The target is a type II toxin-antitoxin system mRNA interferase toxin of the RelE/StbE family, from Planctomycetia.

Target sequence: MAKLPNSFRSRNRTTKDFRDLFARLPRRIQELTRSACVLFDADPDHPSLRHHKLDDLKKASHLPDSFSVSITMQYRAIYFVDNNGINVWYWIGTHADCDTFTGKK

Starting binder sequence: MTKEEKKKLAKKFFKKYKKEAFSKNVPAYMKFAKYIVKNLLEYLSENDVIELYKDAYFFRILYFDDMTEEQKKEIDDLIDKIAEKLK

The predicted pose of the binder on its target:
């Protein structure tokens, strides 16, 4: 099948900063991040992901053309799309920290 | 070993493997995953095989840029073999 796992795993990458943030998460959240990643690949529009593009506010620390995905009600992950169409995951943390990172607070 | 004894061994080894599923230790993860896929895959429950697939998929995404070209080929081969078992 042409839409097999090989094509989806070539479209996502993580940064070192993401991996450092991920490593500090509780094990429960790490497992839920894996589940959210699989869900995102299968259905990025699933309501539980609350998937949306981030506004480019002046005080925001996130990159242009970034998107947010919910891991849980309390945790979010952020990616941007590079010039080759690869999703580059560069931030993960609590919802409260996400509001600060994105300039909403 | 009987089939049931092999299933018990597979379950015990899978628990040790899960310790490495979120670690940064690429060689250790690859060692455990390769052993499971070669020797124990047929004795794991369907749920454990699904978990193995999700683990390998996510591990690849996390650490791809830290992998050697040989490790990149190996993880992709493992993912393909696990996916084939799930058909």
């Amino acid at each position: 099948m042409a839409k097999l796992p090989n094509s989806f795993r070539s479209r996502n990458r993580t940064t070192k900063d993401f991996r450092d943030l991920f490593a500090r998460l509780p094990r429960r959240i790490q497992e839920l991040t894996r589940s959210a990643c699989v869900l995102f690949d299968a259905d990025p529009d699933h309501p539980s992901l609350r998937h949306h593009k981030l506004d480019d506010l002046k005080k925001a620390s996130h990159l242009p053309d970034s998107f947010s995905v919910s891991i849980t009600m309390q945790y979010r992950a952020i990616y941007f799309v590079d010039n080759n169409g690869i999703n580059v995951w560069y931030w993960i943390g609590t919802h409260a920290d996400c509001d600060t990172f994105t300039g909403k607070k | 070993m009987t089939k049931e004894e092999k299933k018990k061994l597979a379950k015990k080894f899978f628990k040790k493997y899960k310790k490495e599923a979120f670690s940064k230790n690429v060689p250790a993860y690859m060692k455990f995953a390769k052993y499971i896929v070669k020797n124990l895959l047929e004795y794991l429950s369907e749920n454990d095989v699904i978990e193995l697939y999700k683990d390998a998929y996510f591990f690849r995404i996390l650490y791809f840029d830290d992998m050697t070209e040989e490790q990149k080929k190996e993880i992709d081969d493992l993912i393909d073999k696990i996916a084939e078992k799930l058909k």

All structures here are predictions, and each verdict on binding is computed from them, not measured.

Can E51L, L52F and I61P be regarded as beneficial? In the starting binder's helix 3, E51 forms a salt bridge with target R34, and L52 has no steady contact. I61 rests on target N12 and C37 and shares a backbone hydrogen bond with T14. No, the changes are predicted to be highly detrimental. The mutant finds no reliable pose. Proline strains helices and lacks a backbone NH, making it a likely culprit, though the salt bridge is also removed.

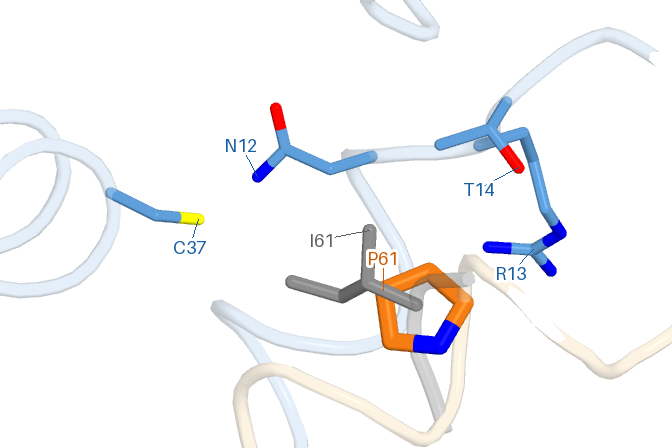
I61P laid onto the earlier pose near target N12, R13, T14 and C37, with the old side chain gray, the new one orange and target residues blue. The close-ups each come from a single predicted structure, whose polar contacts are dashed; only those that persist from model to model count as bonds in the text.

Do Y53F, F58M and F64Y, all in helix 3, damage binding? Y53 touches target P5, F58 lies against target F22, T33, R34 and C37, and F64 meets target R13. They don't; predicted binding improves, and this mutant becomes the working design. F53 now contacts target L4, F8 and V38, while M58 and Y64 keep their predecessors' partners. Binder K54 and R60 gain hydrogen bonds to target S35 and the S10 backbone, respectively. Shedding the hydroxyl at 53 may suit that greasy patch, but no change is tested alone.

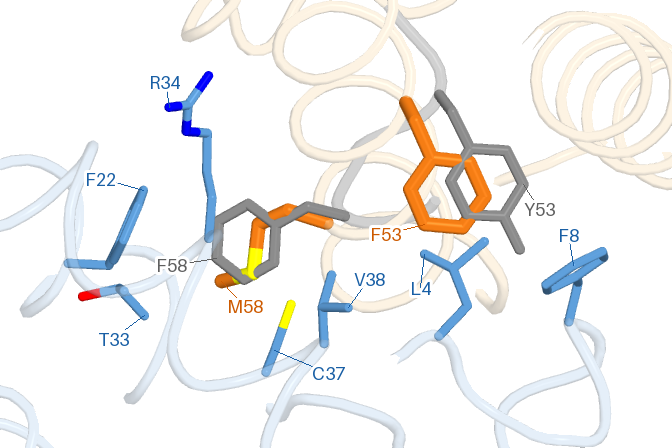
F58M and Y53F with target L4, F8, F22, T33, R34, C37 and V38.

What is the effect of M58L, D65Q and D80E? M58 sits among target F22, T33, R34 and C37, while D65 and helix 4's D80 pair with target R13 and R9, respectively. It is very unfavourable: modelled binding suffers, and no dependable complex emerges. Branched leucine may fit less well than flexible methionine, glutamine gives up a charge, and glutamate shifts one outward.

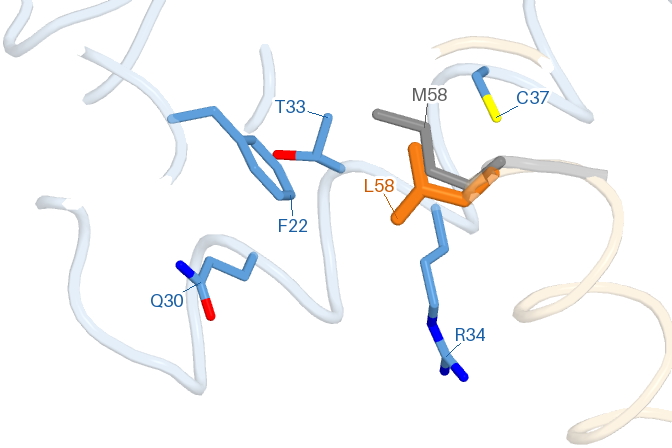
M58L laid onto the earlier pose among target F22, Q30, T33, R34 and C37.

Should D55E, R60F and A83M be avoided? D55 forms a salt bridge with target R34. R60 leans on target R9 and hydrogen-bonds to the S10 backbone, despite the positive charges of R9 and R13 nearby. A83, in helix 4, touches target F8. Yes, predicted binding drops steeply, leaving the pose uncertain. Phenylalanine removes the charge repulsion but cannot make the hydrogen bond, and methionine may crowd F8.

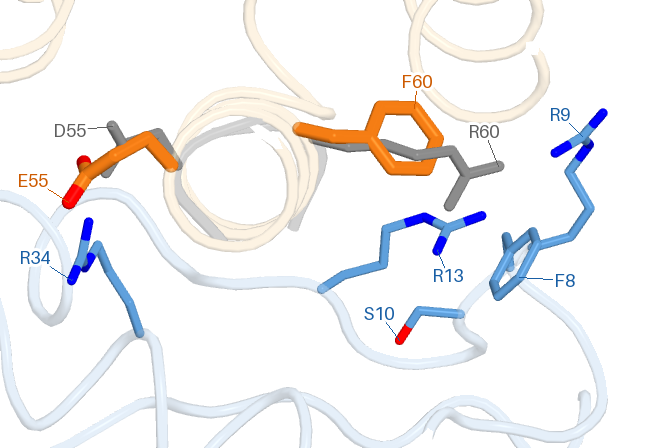
R60F and D55E laid onto the earlier pose near target F8, R9, S10, R13 and R34.

Are F22G, K54W and A83I beneficial for engaging the target? The binder's loop residue F22 nestles against target F22, R27, Q30 and R34, K54 hydrogen-bonds to target S35, and A83 meets target F8. No, they are computed to be severely detrimental, with no credible pose. Glycine removes a well-packed ring and loosens the loop, while the other changes add bulk where there may be little room.

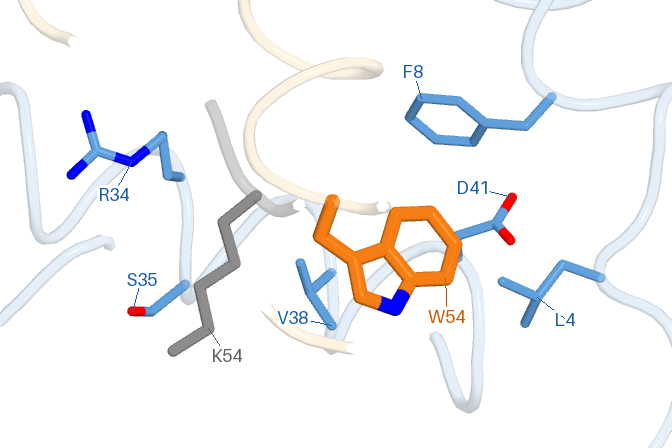
K54W with target L4, F8, R34, S35, V38 and D41.

Is binding damaged by K15E, Y63F and D77K? Y63, in helix 3, lies against target R19, while K15 in helix 1 and D77 in helix 4 have no lasting target contact. It is; predicted binding suffers greatly. Yet F63 still meets R19, and the other two stay clear of the target. The contacts do not explain this loss.

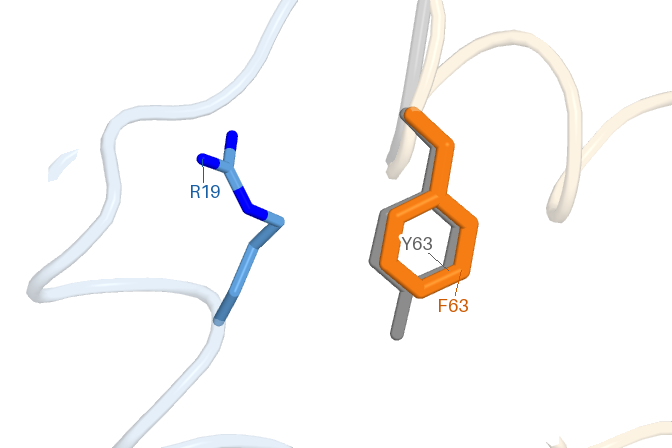
Y63F beside target R19.

How would you characterise A28L, F53Y and Y64W? A28, in helix 2, has no steady partner, F53 contacts target L4, F8 and V38, and Y64 rests on target R13. They are strongly unfavourable in the prediction, which yields no trustworthy pose. The starting binder docks with Y53, so that reversal alone seems an incomplete explanation. Extra bulk at 28 or 64 may disturb the fold or the fit.

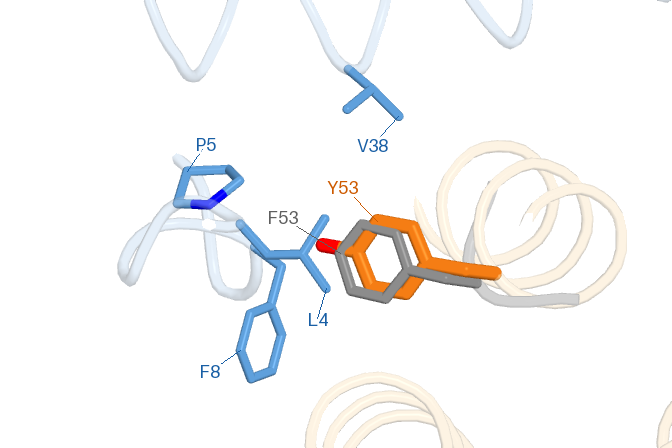
F53Y with target L4, P5, F8 and V38.

Are K24L, E46S and K54L changes to avoid? Loop residue K24 pairs with target D20, E46 in helix 3 only grazes target M1, and K54 hydrogen-bonds to target S35. Yes, computed binding falls sharply. The pose shifts: L24 and S46 make no steady contact, L54 lies on target R34, and binder F53 loses target F8 and V38. The lysines' polar links may help hold the binder in register, and new contacts with target R27 evidently do not compensate.

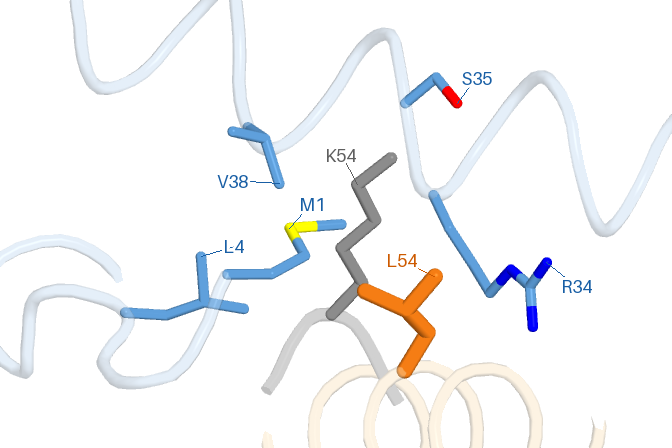
K54L with target M1, L4, R34, S35 and V38.

Can Y17S, I50Y and Y63W be counted as beneficial? Y17 in helix 1 and I50 in helix 3 make no steady target contact, and Y63 rests on target R19. Yes, they are predicted to be highly beneficial, and this mutant becomes the working design. Y50 reaches target M1 and L4, W63 stays on R19, and S17 has no partner. Binder K18 gains a backbone hydrogen bond with target R27. Covering the target's hydrophobic N-terminus and offering arginine a broader ring could both help, though their shares cannot be separated.

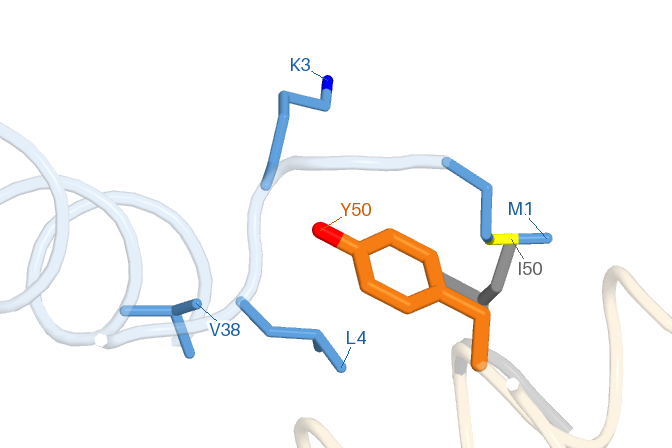
I50Y with target M1, K3, L4 and V38.

Do Y57F, M58A and D76G harm binding? Y57, in helix 3, lies among target P5, F8, S10 and V38 and hydrogen-bonds to D41. M58 touches target F22, R34 and C37, and helix 4's D76 pairs with target R9. They do; modelled binding suffers badly, and no convincing pose remains. The changes strip away a hydroxyl, hydrophobic bulk and a charge, any of which could matter.

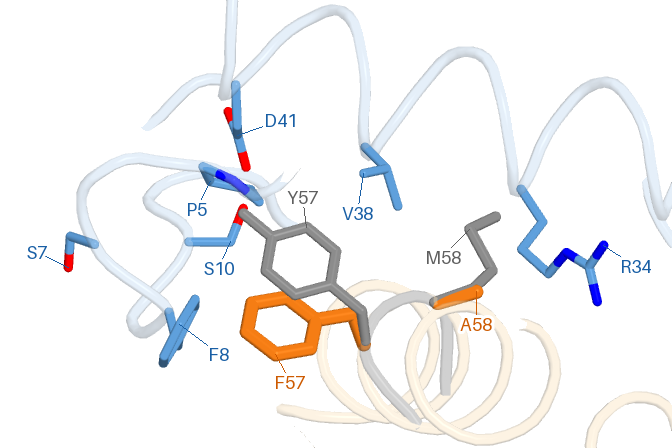
Y57F and M58A laid onto the earlier pose near target P5, F8, S10, R34, V38 and D41.

What effect do R60K, Y64A and D76L have? R60 hydrogen-bonds to the target's S10 backbone and lies along R9, Y64 covers target R13, and D76 forms a salt bridge with R9. The predicted effect is very unfavourable, with no reliable placement of the binder. Lysine keeps the charge but lacks arginine's flat hydrogen-bonding group. Losing the ring and the acid probably also leaves these target arginines poorly matched.

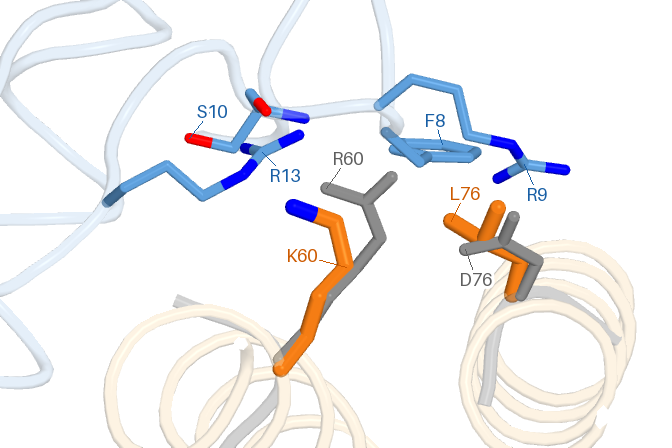
R60K and D76L laid onto the earlier pose near target F8, R9, S10 and R13.

Should one avoid E46R, L62F and I79N? E46 touches target M1, and I79 in helix 4 touches target F8. L62, in helix 3, meets target F22 and shares backbone hydrogen bonds with T14 and R19. Yes, expected binding drops a long way. R46 keeps M1, and F62 retains the hydrogen bonds while adding packing against T14, F18 and R19. However, N79 leaves F8, and binder K18 trades its bond with target R27 for a salt bridge with E31. Polar asparagine may weaken the hydrophobic cover of F8, so the ring at 62 is not necessarily to blame.

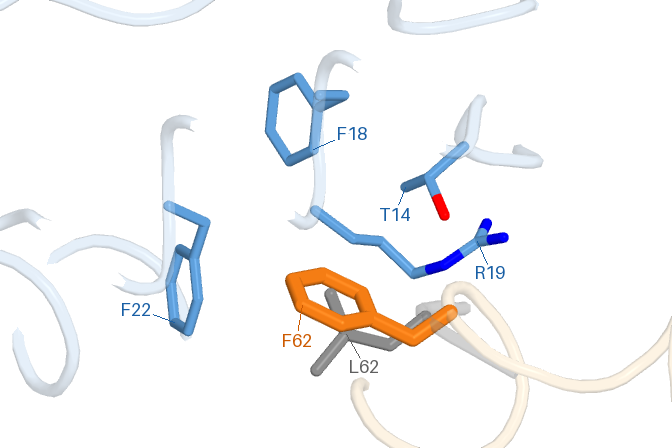
L62F with target T14, F18, R19 and F22.

Are F22Y, Y57W and M58F beneficial? Binder F22 rests on target F22, R27, Q30, E31 and R34. Y57 hydrogen-bonds to target D41 beside P5 and F8, and M58 meets target F22, R34 and C37. No, they are predicted to be detrimental, though less drastically than the earlier losses. Y22 loses R34, W57 swaps the D41 hydrogen bond for one to the target's S7 backbone, and F58 adds target T33. Binder K54 and R60 lose their hydrogen bonds too, suggesting that the larger side chains unsettle the surrounding fit.

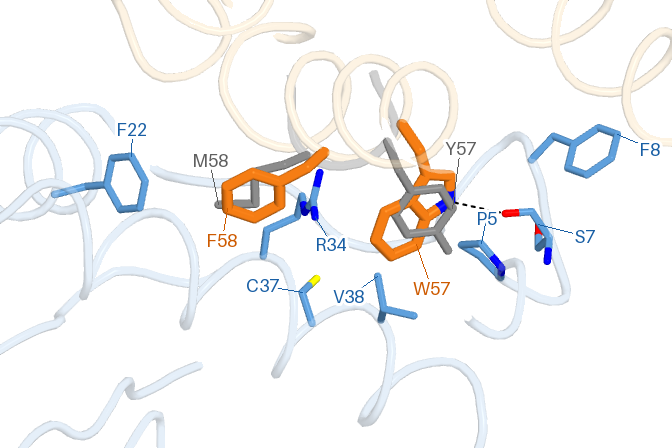
Y57W and M58F with target P5, S7, F8, F22, R34, C37 and V38.

Does binding suffer with E46I, L62K and Y64F? E46 contacts target M1, L62 sits against target F22 with backbone bonds to T14 and R19, and Y64 lies on target R13. It does, heavily, according to the prediction, and no firm pose is found. The starting binder accommodates F64, so suspicion falls more on K62, which would put a positive charge between a hydrophobic ring and an arginine.

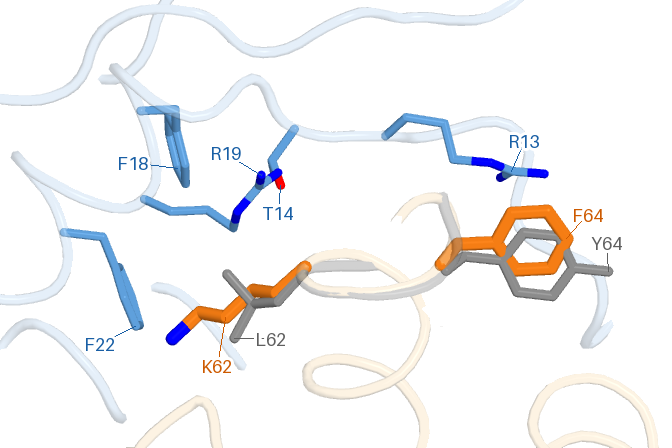
L62K and Y64F laid onto the earlier pose near target R13, T14, F18, R19 and F22.

How do K18R, F53N and D65N affect binding? K18, in helix 1, shares a backbone hydrogen bond with target R27 and lies near R34. F53 covers target L4, P5 and F8, and D65 pairs with target R13. The computed effect is strongly unfavourable, and the complex is left unresolved. Asparagine is probably a poor substitute both for a ring on a hydrophobic patch and for an acid beside arginine.

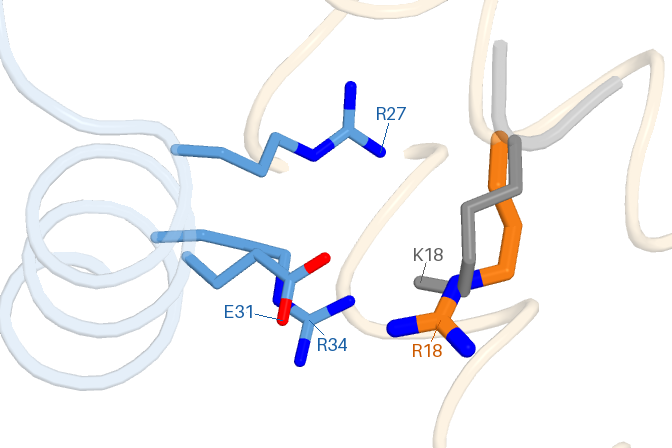
K18R laid onto the earlier pose near target R27, E31 and R34.

Should E51H, F53L and L62Q be avoided? E51 forms a salt bridge with target R34, F53 lies on target L4, P5 and F8, and L62 touches target F22. Yes, predicted binding drops greatly, with no dependable pose. Histidine gives up the negative charge, leucine offers less surface than a ring, and glutamine brings polarity to a hydrophobic contact. Each may contribute.

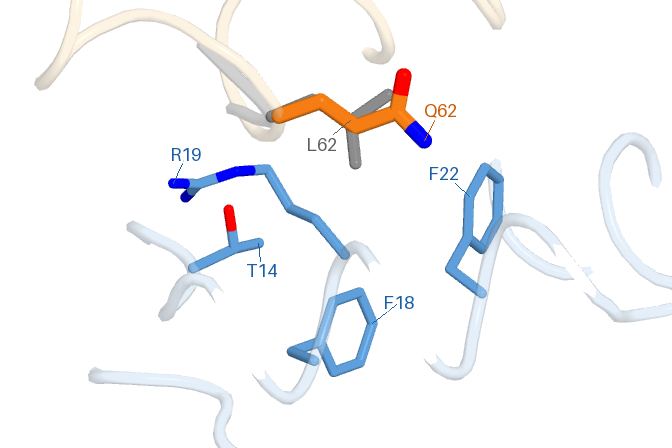
L62Q laid onto the earlier pose near target T14, F18, R19 and F22.

The best design overall carries Y53F, F58M and F64Y together with Y17S, I50Y and Y63W. It has a confidently modelled interface and is predicted to bind far better than the starting binder.

Final binder sequence: MTKEEKKKLAKKFFKKSKKEAFSKNVPAYMKFAKYIVKNLLEYLSENDVYELFKDAYMFRILWYDDMTEEQKKEIDDLIDKIAEKLK

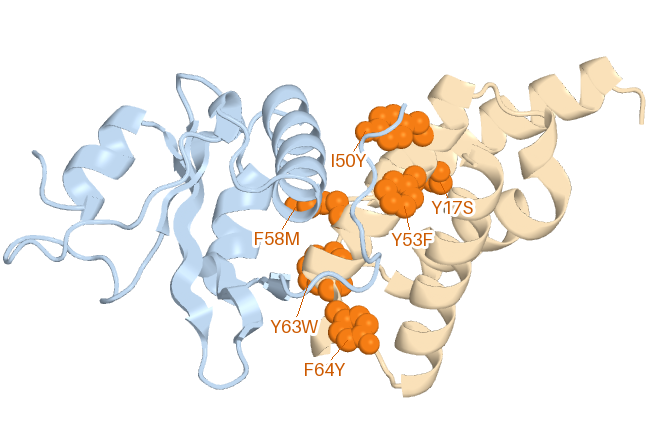
The whole final complex, with the target pale blue, the binder pale orange and side chains that differ from the start as orange spheres.

Because every mutant combines changes, preferences at single positions remain inferences. The predictions favour a binder whose helix 3 carries most of the interface. Aromatic Y50, F53 and Y57 cover the target's M1, L4, P5 and F8, helped by I79, A83 and L86 from helix 4. Hydrophobic M58, I61 and L62, along with the binder's loop residue F22, fit the surface around target F22 and C37.

The target's arginines appear to want acids and rings: binder E51 and D55 for R34, D76 and D80 for R9, Y64 and D65 for R13, and W63 and D66 for R19. The predictions also favour keeping the hydrogen bonds from binder K54, Y57 and R60 to target S35, D41 and the S10 backbone, respectively.

They argue against proline at binder position 61, polar residues at 53, 62 or 79, more bulk at 83, and stripping away the ring at 22 or the acids that face arginines. Added contacts alone do not ensure better predicted binding, especially when existing hydrogen bonds are lost.